Substitutions in a minibinder against a PepSY domain-containing protein

The starting design was a 72-residue minibinder of three helices, modelled with helices 1 and 3 against the strands and loops of a PepSY domain-containing protein from an unclassified Devosia.

Target sequence, possibly a single domain: MTEKGAPAGRSAELSDNDAVAAVEAGKAVALETILPDLRSRTGGEMIEAKLLQMQGFLLYAVTVLTPEGQVVTEYYYARSGLHVDR

Starting design: SDEELWEKLQEKAAEIYVLALEGKNSEEAEKRFKKFMEEFEKNRGKFSEEERENVERFKEEFEEMLEEAENS

All structures and binding outcomes here came from computation, not experiment. Helix 1 lay across target M54, F57, Y75 and Y77, and its E22 formed a salt bridge with target R86. Helix 3 gathered around target Q55. Each trial modified the current lead, initially this design.

Trial 1 combined A13→Y and V18→E. Binder A13 had no consistent partner, while V18 rested against target Y75 and R86. Predicted affinity was far lower, and the variant could not be placed reliably. Burying a charge at position 18 may have been costly, though the bulky tyrosine could also have contributed.

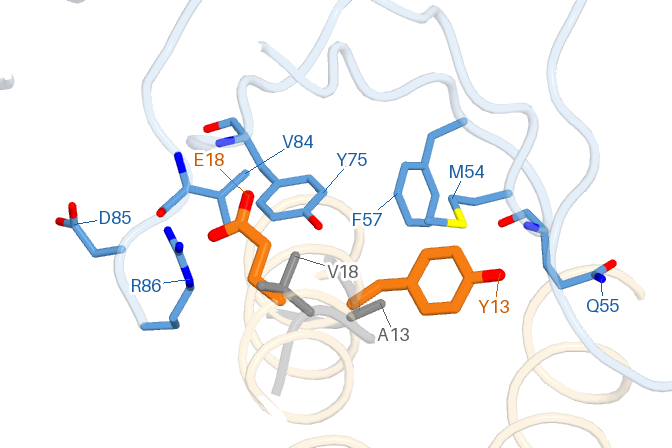
V18→E and A13→Y laid onto the earlier pose near target F57, Y75 and R86, with old side chains gray, new ones orange and target residues blue. Only one of the repeated predictions is pictured each time, with dashes for its possible hydrogen bonds; the text follows the consensus of the predictions, so the two can differ.

Trial 2 made E11→R, R32→Q and E64→D. Binder E11 lay against target Y77 and hydrogen-bonded to it through the backbone, R32 grazed target R86, and E64 had no lasting contact. The variant underperformed in silico. Its pose was uncertain, leaving the cause unresolved.

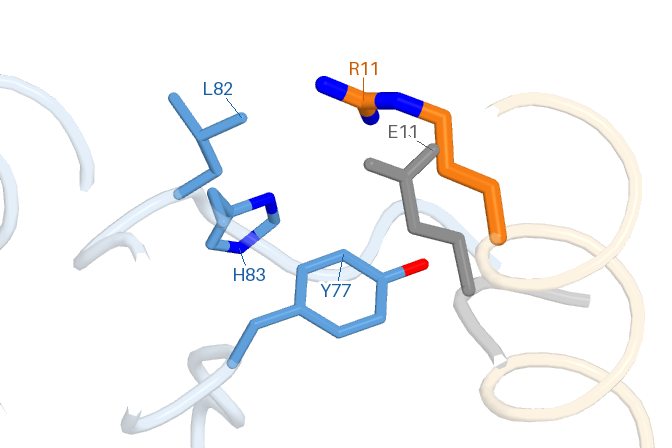
E11→R near target Y77, L82 and H83.

Trial 3 introduced R57→G and F58→S, shrinking two helix 3 residues that leaned on target Q55. Predicted affinity increased, and this became the current lead. S58 kept that contact, G57 nearly lost it, and binder A13 now met target F57. Smaller side chains may have let the helices settle differently, but neither substitution was tested alone.

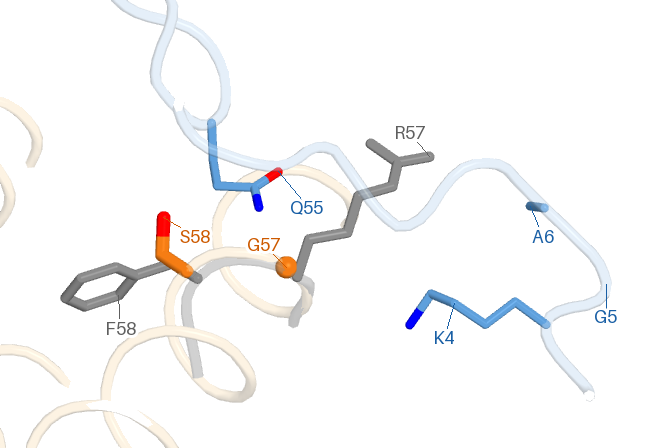
R57→G and F58→S near target Q55.

Trial 4 tested R32→Q alone, at a helix 2 residue that brushed target D85 and R86. Predicted affinity decreased. Glutamine found no regular partner, and binder L19 lost contact with target R86. The arginine's positive charge may have been useful near the acidic target D85.

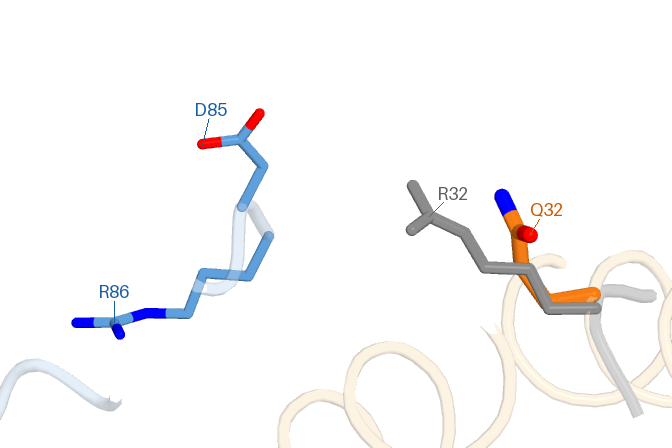
R32→Q beside target D85 and R86.

In trial 5, K35→E reversed a charge on helix 2, away from the interface. Predicted affinity was essentially unchanged, and the substitution was not kept. The glutamate also made no sustained contact, which probably explains the indifference.

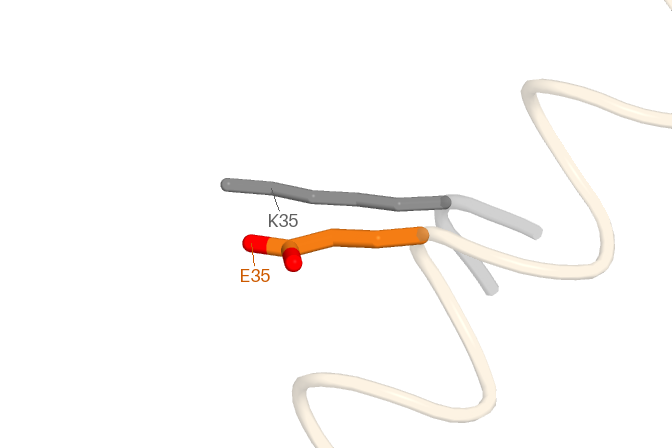
K35→E, with no target residue close enough to draw.

Trial 6 combined E7→F, A69→L and S72→Q. Only E7 had engaged the target, through a salt bridge to its R79. The variant outperformed the current lead in silico and replaced it. F7 lay against target R79, binder E61 gained contact with target S11, and L69 and Q72 stayed off the interface. An aromatic ring can stack favorably on arginine, a plausible but unisolated contribution.

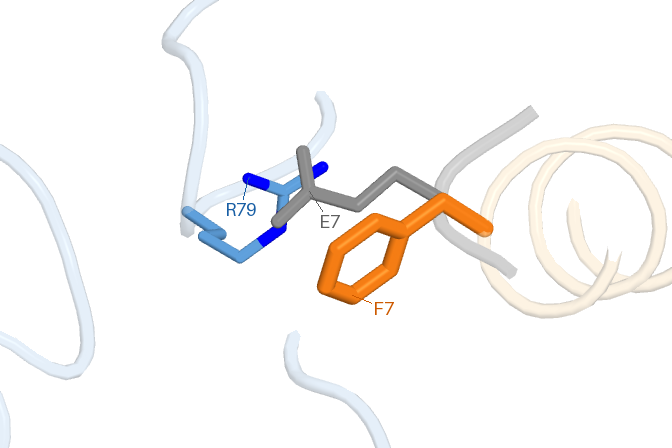
E7→F beside target R79.

Trial 7 made E11→R, V18→Y and E22→D. Binder E11 touched target Y77, V18 touched target Y75 and R86, and E22 paired with that arginine. Predicted affinity decreased sharply, and no dependable pose emerged. Tyrosine may have crowded the interface, or the shorter aspartate may have fallen short of its partner; R11 also remained suspect.

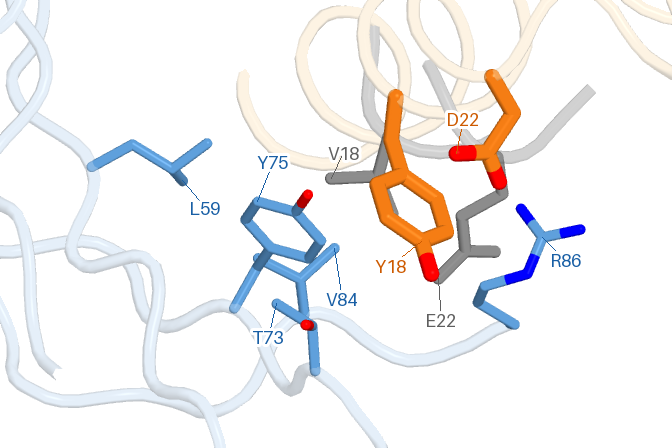
V18→Y and E22→D near target L59, Y75 and R86.

Trial 8 applied E22→W and E64→Q to glutamates that by then formed salt bridges with target R86 and R10, respectively. Predicted affinity was much lower. W22 had no stable contact, Q64 only skimmed target R10, and binder Y17 and E61 lost interactions with target S11. Removing both charge pairs was the likely cause.

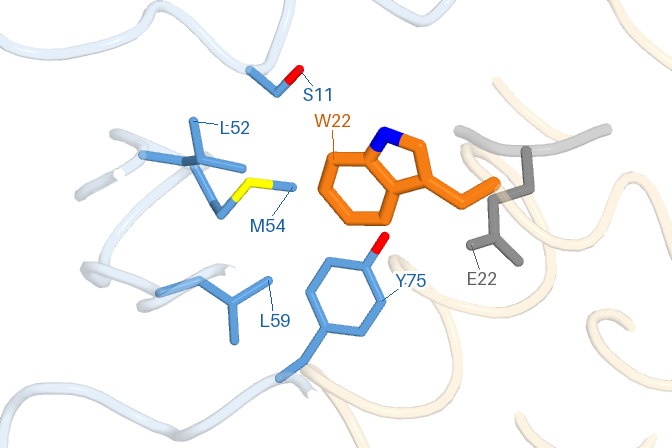
E22→W, with the old binder laid onto the new pose, near target L52, L59 and Y75.

In trial 9, Y17→W enlarged a residue nestled against target S11, M54 and L59. It underperformed badly in silico. Tryptophan kept the first two partners but lost target L59, while binder L21 left target Y75 and binder E61 lost its hydrogen bond to the target S11 backbone. The larger ring apparently fitted poorly and disturbed its neighbors.

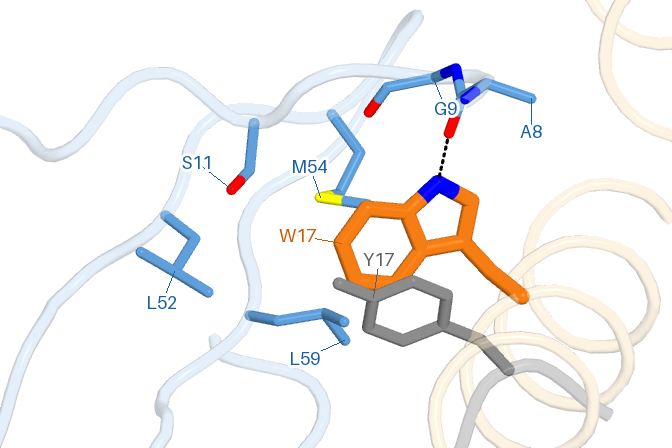
Y17→W among target S11, L52, M54 and L59.

Trial 10 made Q10→E, adding a charge to a residue lying against target F57. Predicted affinity increased greatly, giving a new current lead. E10 retained that contact and formed a salt bridge with target R79, the probable source of the gain. The pose also shifted: binder W6, E15 and Y17 gained packing against target F57, Y77 and L52, respectively, while the losses included binder E11's backbone hydrogen bond to target Y77.

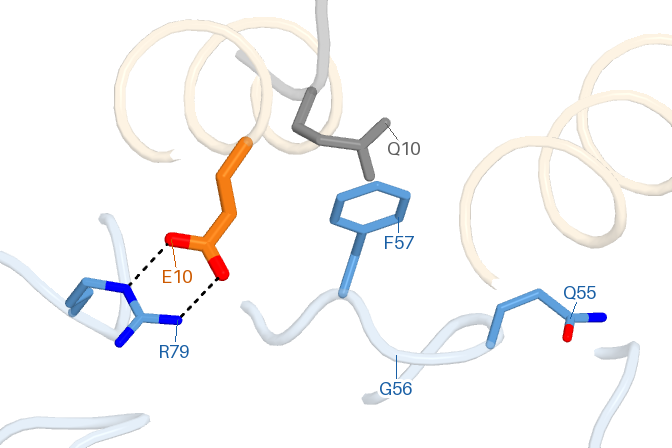
Q10→E near target F57 and R79.

Trial 11 combined E15→K, L21→Y and E61→G. Binder E15 hydrogen-bonded to target Y77, L21 lightly touched a patch including target L52 and Y75, and E61 lay against target R10 and M54. Predicted affinity was far lower. Without a trustworthy pose, charge reversal, added bulk and the loss of a contacting side chain all remained possible causes.

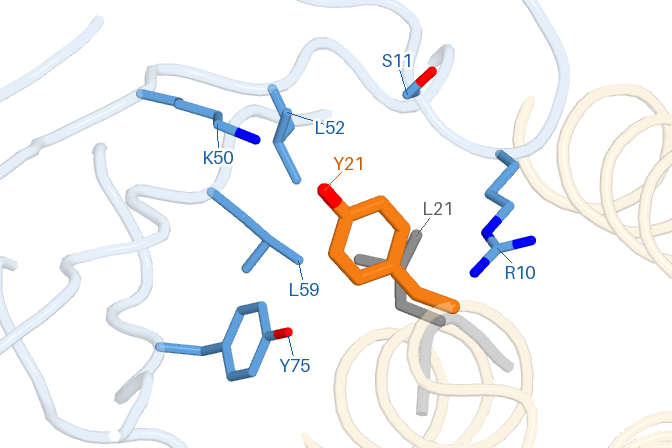
L21→Y near target S11, L52, L59 and Y75.

Trial 12 tested K12→M at a helix 1 position with no persistent target contact. Predicted affinity was higher, and the substitution was carried forward. Methionine also stayed clear of the target, and binder S58 lost contact with target Q55, so the contacts did not explain the gain.

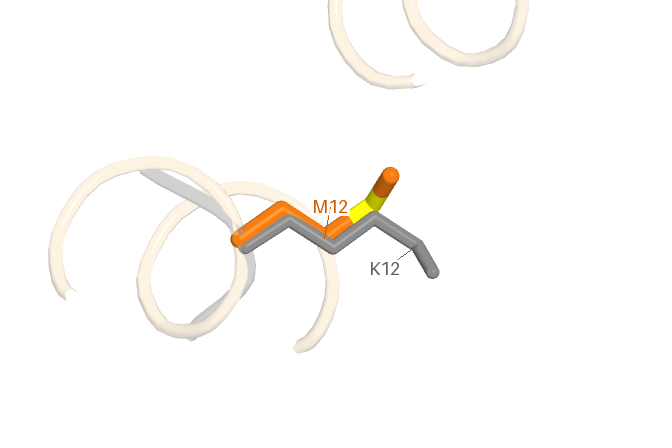
K12→M, with no target residue within drawing range.

In trial 13, S58→F restored the original phenylalanine where serine now touched target F57. Predicted affinity held about level, and the current lead kept serine. F58 reached target M54 as well as F57, and binder Y17 and L21 gained packing. However, binder F36 lost target F57 and binder N54 lost target G56, so gains and losses may have cancelled.

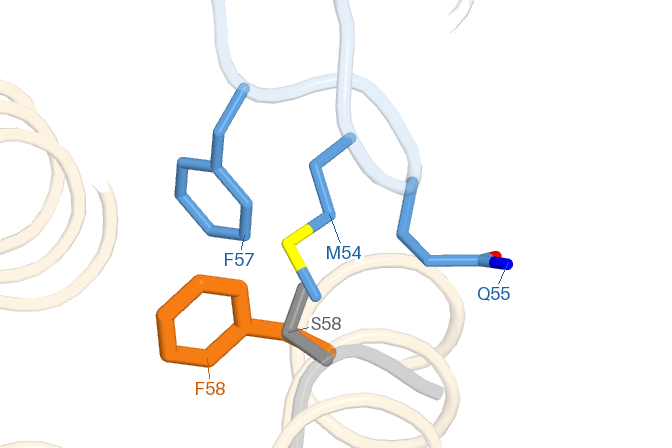
S58→F beside target M54, Q55 and F57.

Trial 14 made E10→A, V18→Y and E61→D. Binder E10 paired with target R79, V18 sat among target L59, Y75, V84 and R86, and E61 hydrogen-bonded to target Q55. The variant underperformed by a wide margin in silico and had no credible pose. Alanine could not preserve the salt bridge, and crowding at position 18 or shorter reach at 61 may have added to the cost.

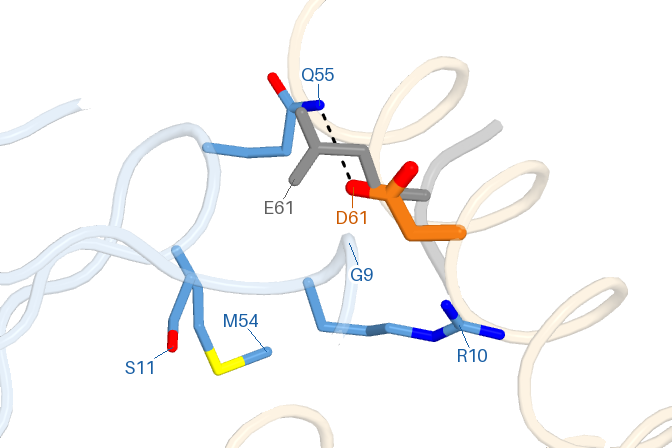
E61→D near target R10, S11, M54 and Q55.

Trial 15 brought together A13→F, Y17→T and E22→Y. Binder A13 touched target F57, Y17 contacted target S11, L52, M54 and L59, and E22 engaged target Y75 and R86. Predicted affinity decreased steeply. In a shifted pose, F13 still met target F57, but T17 only grazed target M54 and F57, and Y22 touched target Y75 without the salt bridge. Losing both the ring at 17 and the charge at 22 probably mattered.

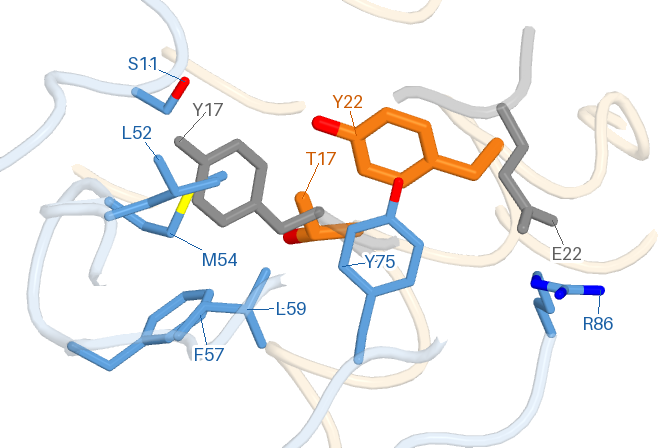
Y17→T and E22→Y near target M54, L59, Y75 and R86.

Trial 16 combined A20→L, S58→F and M65→Q. Binder A20 lacked a regular partner, S58 touched target F57, and M65 brushed target M54. Predicted affinity increased, and all three entered the current lead. L20 and F58 both packed against target M54, Q65 hydrogen-bonded to target S11, and binder Y17 gained a hydrogen bond to the target Q53 backbone. Since S58→F alone had been neutral, the gain presumably required at least one companion.

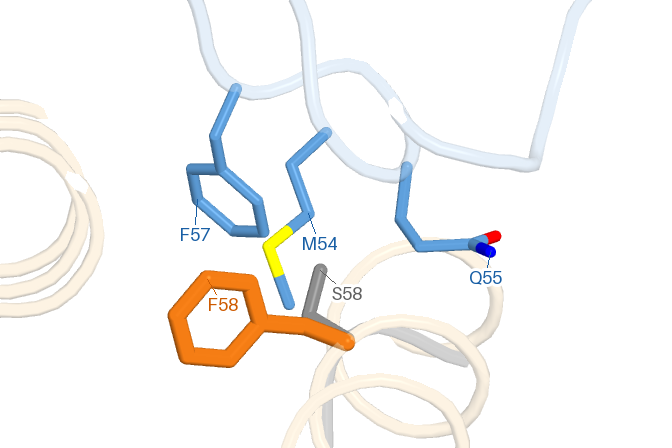
S58→F with target M54, Q55 and F57.

Trial 17 made E15→Y, V55→Y and E64→D. Binder E15 hydrogen-bonded to target Y77, V55 rested on target F57, and E64 paired with target R10. Predicted affinity was lower. Y15 moved to target V84 and R86, Y55 scarcely reached target F57, and D64 lost the salt bridge. Any of these changes could have been responsible.

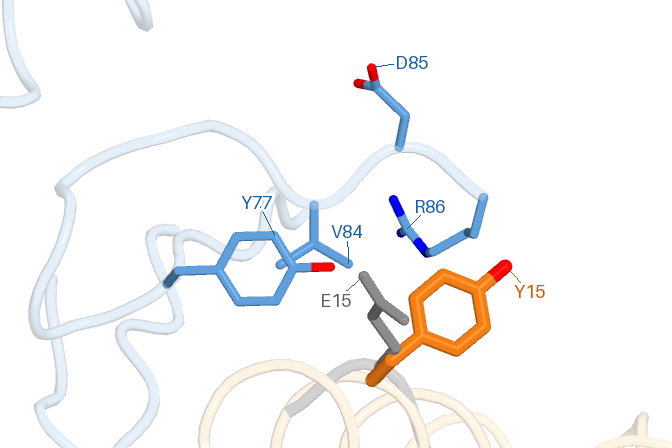
E15→Y near target Y77, V84 and R86.

The best design overall came from trial 16, with predicted affinity far higher than at the start and a confidently modelled interface. It carried E7→F, Q10→E, K12→M, A20→L, R57→G, M65→Q, A69→L and S72→Q, with position 58 back at phenylalanine.

Final design: SDEELWFKLEEMAAEIYVLLLEGKNSEEAEKRFKKFMEEFEKNRGKFSEEERENVEGFKEEFEEQLEELENQ

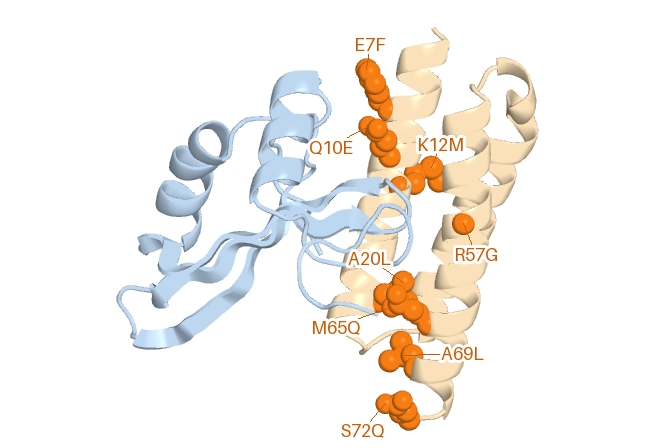
The final complex, with the target pale blue, the binder pale orange and side chains that differ from the start as orange spheres.

The predictions favored a binder that covered the target's hydrophobic patch and placed glutamates opposite the surrounding arginines. Binder Y17, V18, L20, L21 and F58 covered target L52, M54, L59 and Y75, while binder W6, A13, F36 and V55 surrounded target F57. Binder E10, E22 and E64 paired with target R79, R86 and R10, respectively. Hydrogen bonds ran from binder E15 to target Y77, and from binder E61 and Q65 to target S11.

Single substitutions gave the clearest computed support to glutamate at binder position 10 and tyrosine over tryptophan at 17, with smaller preferences for methionine at 12 and arginine at 32. On the less direct evidence of combined substitutions, the predictions favored keeping a compact hydrophobic residue at 18, avoiding charge or bulk there, and not shortening or replacing the glutamates at 11, 15, 22, 61 and 64.